Researcher: The target is a DNA-binding response regulator from Streptomycetaceae, possibly just one domain, and the binder is a nanobody.

Target: MQSATLHRVPHEGAAAPPAPQPAVGLLAPEEQRLLLLLADGLPLDAIARRLCTSSRTLRRRIRVLCDRIGVRTPLQAAVWAARRGLI

Starting nanobody: QVQLVESGGGLVQPGGSLRLSCAASGFTFSDYVMNWYRQVPGQGLEWVTSIRPSGRTNYADSVKGRFTVSRDNPKSTVSLQMNSLKPEDTGVYYCMAVNGGPGSPDHWGQGTQVTVSS

This is the structural model for those sequences.
């Protein structure tokens, strides 16, 4: 879940409002679902079946996601997303 | 103080080209993956492309073959060459730096407007 930025007290004493950089939208909905399934501990073949895709396509999508966020493993990608409240 | 400053946006006709640049300072540029995101009117934030310190690139399907990202680590810059532009490419383009390690914050630029219109 997005870190409840919505109703965490908005902006305590910040000097100027930051540039518009919403955390929402950093991950597409299908990427969020993928990372949630990884975080639940499902093996990649089971995730591919759940998402109605091939294991090869799934591995490629995971590699692209890991590349863009600067991690090396799917576990690290899930941790990255969880720390930001994206899952 | 960390800064990412985008430049090169503007108005261009469909089929035209633009080159965006992003100048980075205040962090170890060569440790970060650089991304371009865009905010399209009426839509949310959309990932466009990434380039790793090694130079490995990835592109969203919607821009493959038309856009090329590159980086110059000694100069701490990343560039986005946009060719064959379409009206649906209109939006605010943001440079964004990420290191997936623990405790590493994301860094965002202020954005540069790209408008593709006849």
């Amino acid at each position: 879940m997005q870190s409840a930025t919505l109703h965490r007290v908005p902006h305590e004493g910040a000097a100027a409002p930051p540039a518009p950089q919403p955390a929402v939208g950093l991950l597409a909905p299908e990427e969020q679902r993928l990372l949630l399934l990884l975080a639940d501990g499902l093996p990649l073949d089971a995730i591919a079946r759940r998402l109605c895709t091939s294991s090869r396509t799934l591995r490629r999508r995971i590699r692209v996601l890991c590349d863009r966020i600067g991690v090396r493993t799917p576990l690290q990608a899930a941790v990255w997303a969880a720390r930001r409240g994206l899952i | 103080q960390v800064q990412l400053v985008e430049s090169g946006g503007g108005l261009v006709q469909p089929g035209g080209s633009l080159r965006l640049s992003c100048a980075a300072s205040g962090f170890t540029f060569s440790d970060y993956v650089m991304n371009w995101y865009r905010q399209v009117p009426g839509q949310g934030l959309e990932w466009v492309t990434s380039i790793r310190p090694s130079g490995r690139t990835n592109y969203a399907d919607s821009v493959k073959g038309r856009f090329t990202v590159s980086r110059d680590n000694p100069k701490s810059t990343v560039s986005l060459q946009m060719n064959s532009l379409k009206p649906e490419d209109t939006g605010v383009y943001y440079c964004m730096a990420v290191n997936g390690g623990p405790g590493s914050p994301d860094h965002w630029g202020q954005g540069t407007q790209v408008t593709v219109s006849s």

What is the site like?

Modeller: It is mostly helical. Target Arg63, Val64, Asp67, Arg68 and Ile69 form one stretch and Gln76, Val79, Trp80, Arg83 and Arg84 another, with loop residues such as Leu26 and Gly70 nearby. Numbering is sequential along each chain, not an antibody scheme. All structures and binding outcomes here are predictions, not measurements.

Researcher: What does V98N do in the nanobody's CDR3?

Modeller: It is predicted to be severely damaging. Val98 rests against target Ile69 and Trp80, while the variant has no reliable docking position. A polar amide probably suits that greasy patch poorly.

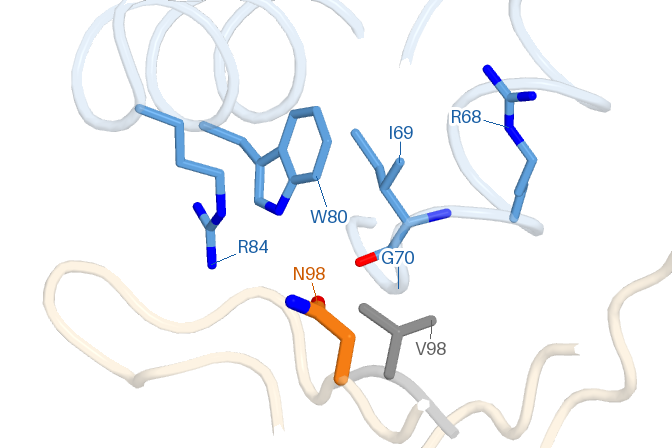
V98N near target Ile69 and Trp80, with the old side chain gray, the new one orange and target residues blue. In every panel, a dashed line is a polar contact in that particular model; the discussion ignores those that don't recur across predictions.

Researcher: And R52G with R56F, in CDR2?

Modeller: The pair is expected to reduce affinity greatly. Both arginines form salt bridges with target Asp67, and no convincing complex emerges without them. Leaving that acid without a positive partner may be the cost.

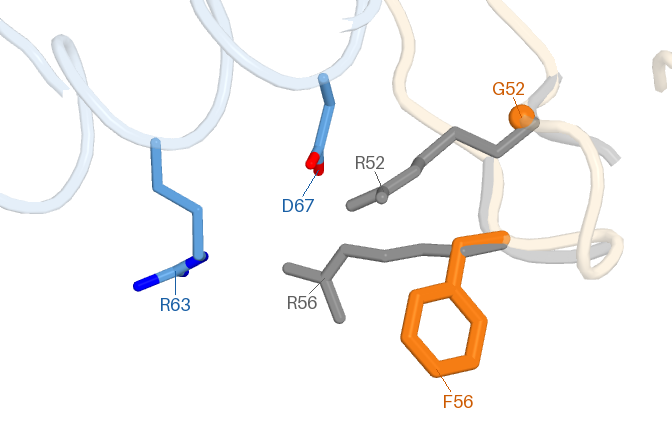
R52G and R56F laid onto the earlier pose, near target Arg63 and Asp67.

Researcher: How about N35W in CDR1?

Modeller: This is predicted to impair binding badly. Asn35 hydrogen-bonds to the backbone of target Arg68. Tryptophan leaves the placement uncertain, perhaps because its bulky ring cannot reproduce that bond.

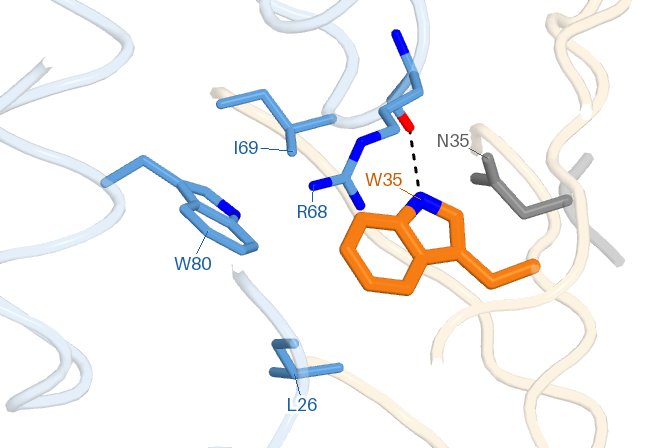
N35W near target Arg68 and Ile69.

Researcher: What about R52L alone?

Modeller: It is predicted to be beneficial and becomes the running best. Leu52 still lies against target Asp67, giving up the salt bridge while Arg56 keeps its own. The nanobody shifts, its Leu45 gaining contact with target Pro22 and its Ser50 easing off target Arg68. One positive partner for Asp67 seems enough.

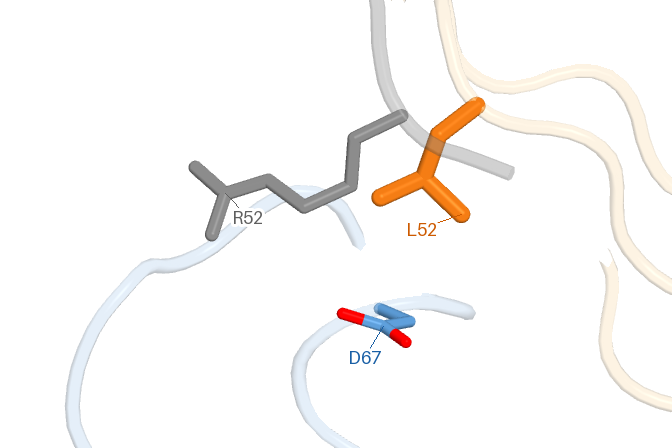
R52L beside target Asp67.

Researcher: What happens with P102F and S104G in CDR3?

Modeller: Together they are predicted to be neutral, and are not kept. Pro102 grazes target Arg83, whereas Phe102 finds no lasting contact. Position 104 loses its backbone hydrogen bond to target Arg84, and the Leu45 contact goes as the nanobody moves. The contacts don't explain why these losses are tolerated.

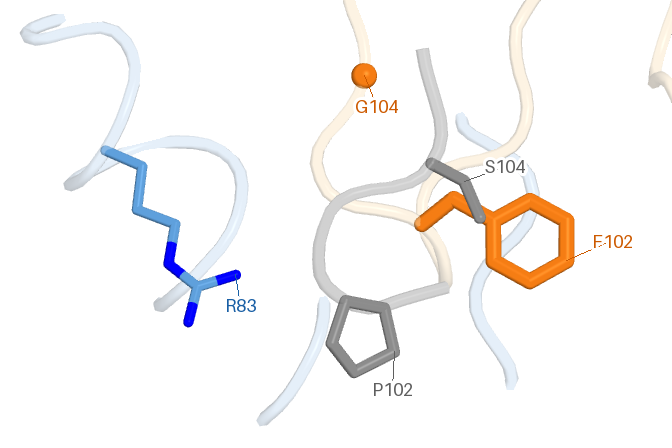
P102F and S104G near target Arg83.

Researcher: And P102F with G103D?

Modeller: This pair is predicted to improve binding, and both changes join the running best. Phe102 now settles against target Val79 and Arg83, plausibly covering nonpolar surface. Asp103, like the glycine before it, has no stable contact, though its charge may suit the nearby target arginines. Neither change can take sole credit.

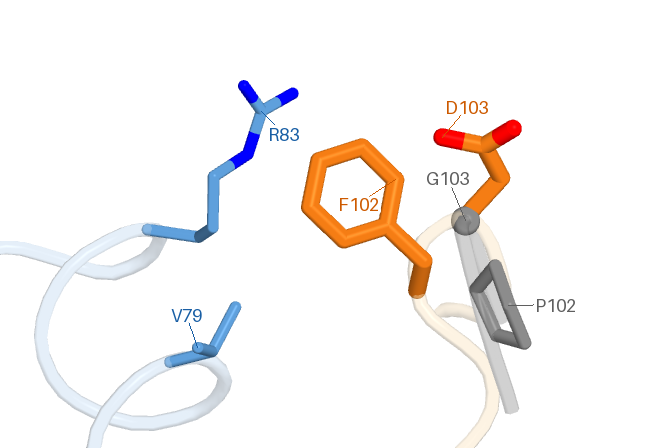
P102F and G103D near target Val79 and Arg83.

Researcher: What do N99R and F102Y do in that loop?

Modeller: They are predicted to be deleterious. Tyr102 keeps the ring's contacts and adds target Trp80 and a backbone bond to Arg84, but Arg99 loses asparagine's light touch on target Ile69 and Gly70. The shifted nanobody also loses hydrogen bonds from its Asn58 to target Arg63 and its Gly100 to target Ile69, which may outweigh the gains.

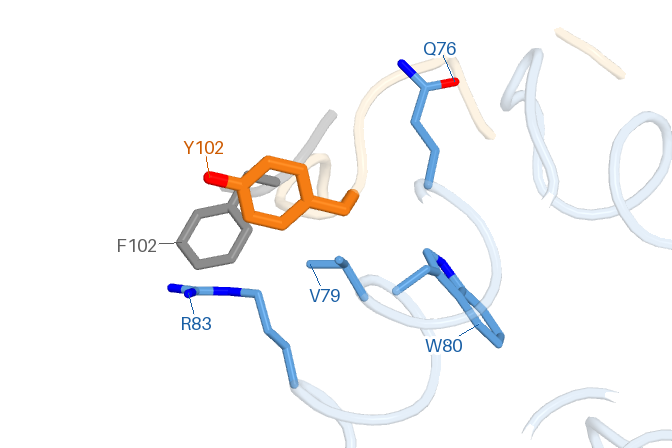
F102Y among target Gln76, Val79, Trp80 and Arg83.

Researcher: What about N35K?

Modeller: A steep drop in affinity is expected. No dependable pose remains to show a replacement for Asn35's bond to the target Arg68 backbone. As with tryptophan, a longer side chain may not fit, and lysine also brings positive charge near an arginine.

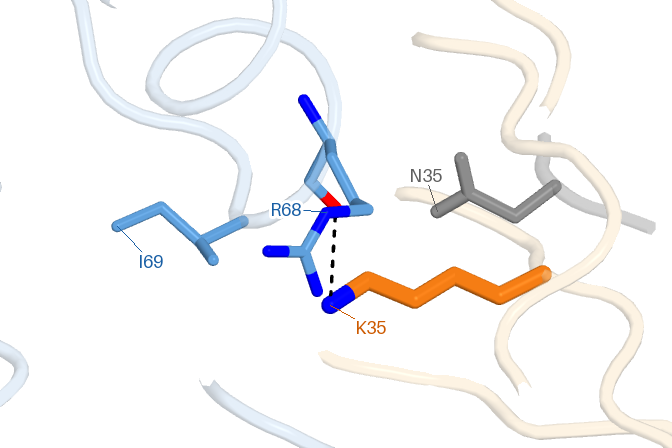
N35K near target Arg68 and Ile69.

Researcher: How do G100E and D106N fare in CDR3?

Modeller: They are predicted to be highly damaging. Glu100 gains a salt bridge with target Arg72 but loses glycine's backbone bond to target Ile69. Position 106 makes only glancing contacts before and after. New hydrogen bonds from nanobody Tyr37 to target Arg68 and nanobody Gly101 to target Gly70 apparently cannot compensate.

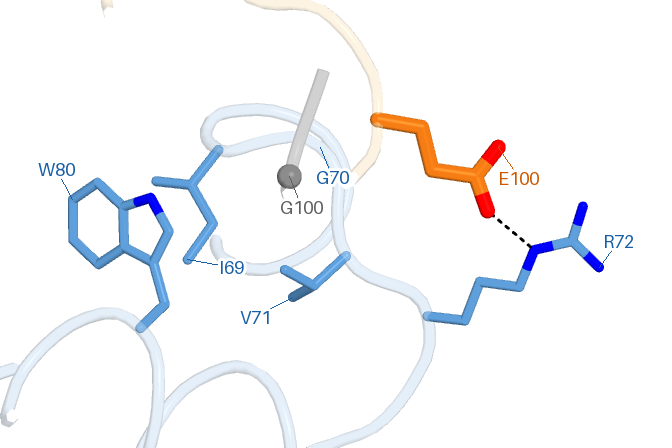
G100E near target Ile69, Gly70 and Arg72.

Researcher: And G100E with G101A?

Modeller: This too is predicted to impair binding severely. The Ile69 bond disappears again, position 101 leaves the edge of target Arg84, and both new residues merely brush target Gly70. Glycine may allow a backbone shape that other residues resist, though neither pair isolates G100E.

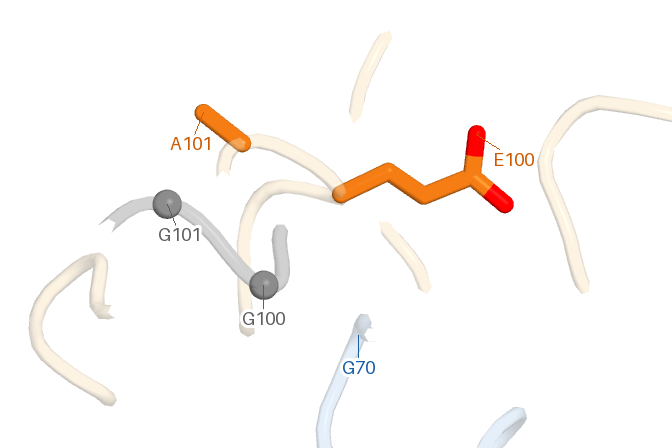
G100E and G101A near target Gly70, with the old binder laid onto the new pose.

Researcher: What does N58V do in CDR2?

Modeller: It is expected to reduce affinity sharply. Asn58 hydrogen-bonds to target Arg63 and Asp67 while touching Val64. Valine sits against Val64 and Asp67, and nanobody Ser50 regains target Arg68 as the pose moves. Valine's side chain cannot hydrogen-bond, which is the likely cost.

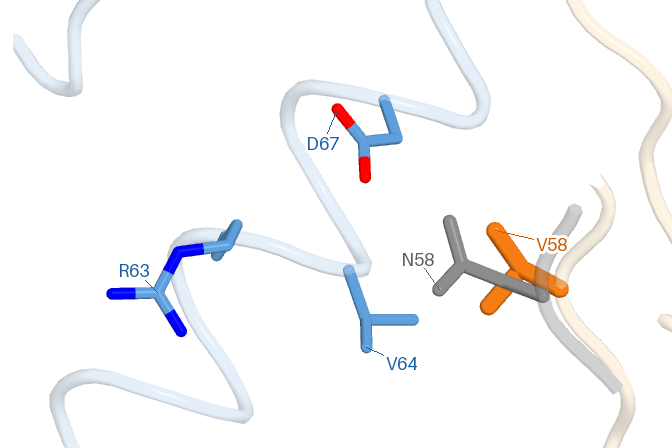
N58V beside target Arg63, Val64 and Asp67.

Researcher: What about S50E in CDR2 with V98I?

Modeller: The combination is predicted to be strongly deleterious. Ser50 skims target Arg68 and Val98 contacts target Ile69, but the variant cannot be placed reliably. Both side chains grow, so crowding at either is possible.

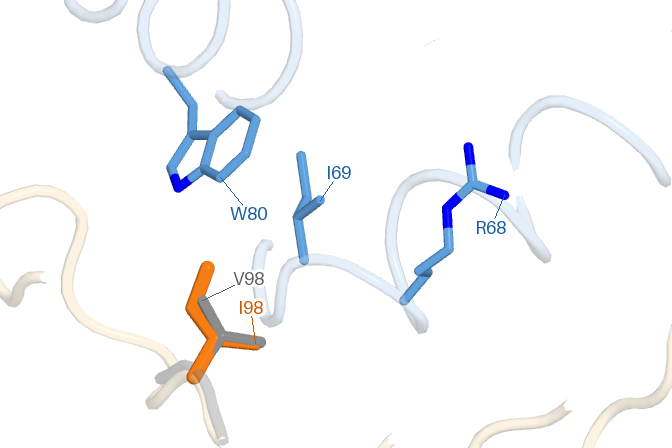
V98I laid onto the earlier pose, near target Arg68, Ile69 and Trp80.

Researcher: And S54D in CDR2 with S104G?

Modeller: These are predicted to be advantageous, and both enter the running best. Position 54 has no persistent contact either way, Gly104 gives up the backbone bond to target Arg84, and nanobody Phe102 comes off target Arg83. Those contacts don't explain the gain. Extra negative charge near a basic surface, or a freer loop, might contribute.

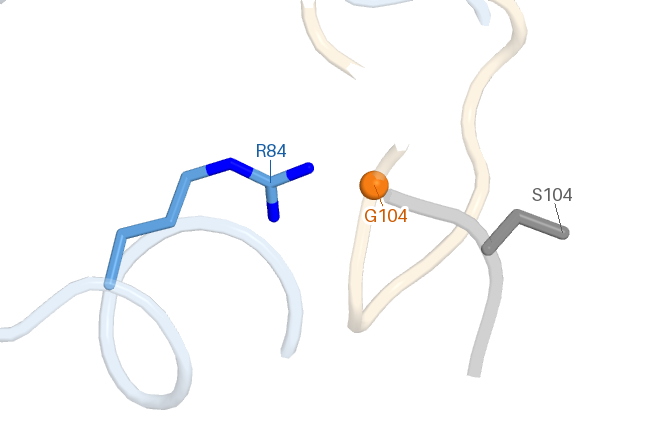
S104G near target Arg84.

Researcher: What happens with F102V and D103E?

Modeller: They are predicted to impair binding. In the running best, Phe102 now lies on target Gln76, Val79 and Trp80, with a backbone bond to Arg84, and Asp103 forms a salt bridge with target Arg83. Both replacements keep those contacts. Despite new bonds elsewhere, nanobody Val33, Tyr37 and Gly100 lose their respective links to target Arg68, the Leu26 backbone and Ile69, suggesting a poorer overall fit.

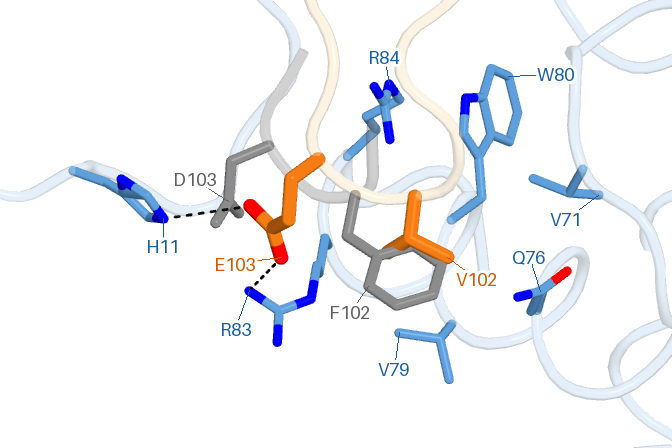
F102V and D103E near target Gln76, Val79, Trp80 and Arg83.

Researcher: How about N35D with S50T?

Modeller: A large loss of affinity is expected. Asn35 and Ser50 both sit by target Arg68, and the variant has no trustworthy pose. Aspartate matches asparagine's size but cannot donate a hydrogen bond to a backbone carbonyl. That may matter, although threonine could also be responsible.

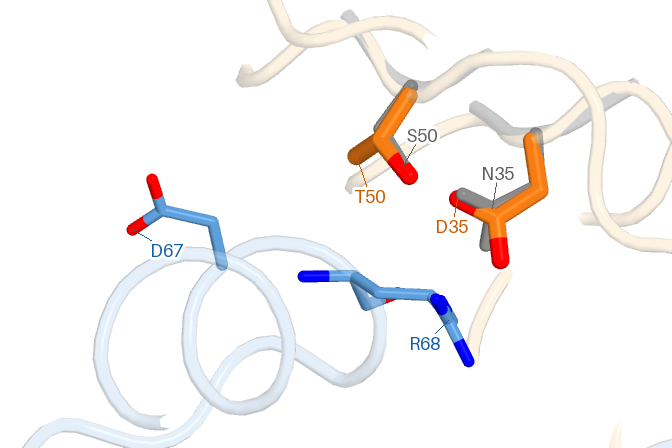
N35D and S50T laid onto the earlier pose, near target Asp67 and Arg68.

Researcher: And G100Y with F102Y?

Modeller: That is predicted to be damaging. Tyr100 trades the backbone bond to target Ile69 for contact with Gly70 and Arg72, while Tyr102 leaves the target's Gln76, Val79 and Trp80 patch. Other contacts rearrange, with gains and losses. Tyrosine at 102 reaches that patch in an earlier trial, so the bulk at 100 may be displacing the loop.

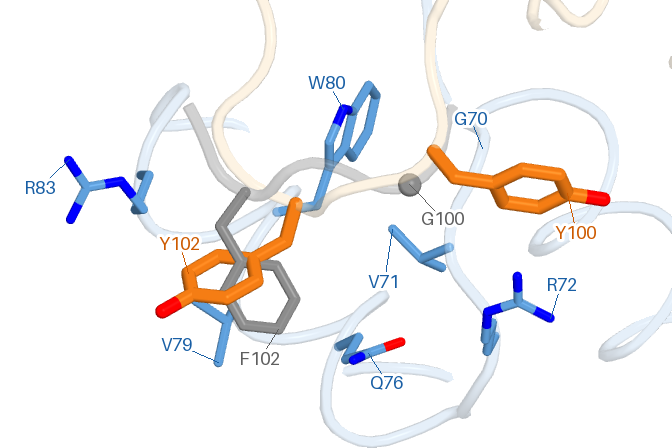
G100Y and F102Y near target Gly70, Arg72, Val79 and Trp80.

Researcher: What do R56K and N99V do?

Modeller: They are predicted to be very deleterious. Lys56 keeps the salt bridge to target Asp67 but approaches the like-charged Arg63, and Val99 loses the faint contact with target Ile69 and Gly70. The nanobody shifts, losing Gly100's bond to Ile69 and the links from Gly101 and Asp106 to target Arg84. Gains at its positions 102 and 104 seem insufficient, and either change could be the cause.

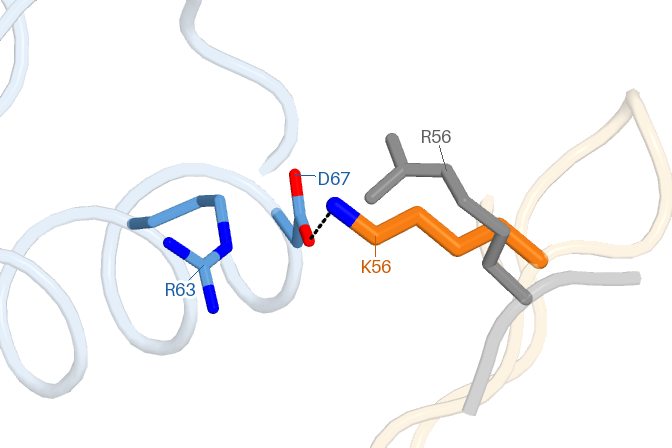
R56K near target Arg63 and Asp67.

Researcher: And F102S alone?

Modeller: It is expected to reduce affinity. Serine holds none of phenylalanine's contacts with target Gln76, Val79, Trp80 and Arg84. The pose moves, and nanobody Gly101 loses its backbone bond to Arg84. A small polar group probably cannot anchor the loop on this largely nonpolar patch.

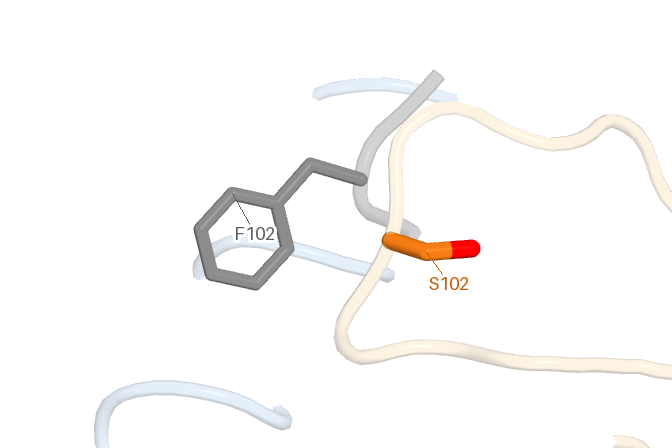
F102S, with the old binder laid onto the new pose and no target residue close enough to draw.

Researcher: Which design is best overall?

Modeller: The one carrying R52L, S54D, P102F, G103D and S104G. It is predicted to bind far better than the start, with a confidently modelled interface.

Final nanobody: QVQLVESGGGLVQPGGSLRLSCAASGFTFSDYVMNWYRQVPGQGLEWVTSILPDGRTNYADSVKGRFTVSRDNPKSTVSLQMNSLKPEDTGVYYCMAVNGGFDGPDHWGQGTQVTVSS

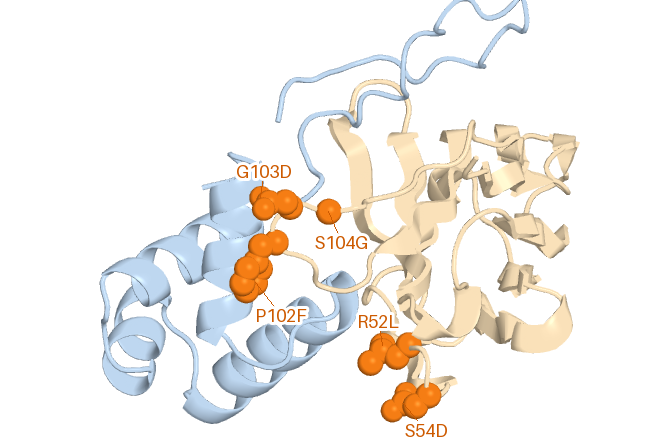
The final complex, target pale blue and binder pale orange, with side chains that differ from the start as orange spheres.

Researcher: So what does this target want from a binder?

Modeller: The predictions favor compact hydrogen-bonding side chains along the first helical stretch: binder Asn35 for the target's Arg68 backbone and Asn58 for its Asp67. That acid also takes a salt bridge from binder Arg56, with leucine preferred to a second arginine at 52.

They favor nonpolar packing from binder Val98 on target Ile69 and binder Phe102 on target Val79 and Trp80. Binder Val33 and Trp47 cover target Arg68, while framework Tyr37, Leu45 and Trp108 meet the target loop around Pro22 and Leu26. Binder Asp103 and Asp106 complement target Arg83 and Arg84.

Glycine looks best at 100, since every variant replacing it loses the backbone bond to target Ile69, though always alongside another change. The predictions argue against long or bulky residues at 35, valine at 58, small polar residues at 98 or 102, and removing both positive partners of target Asp67.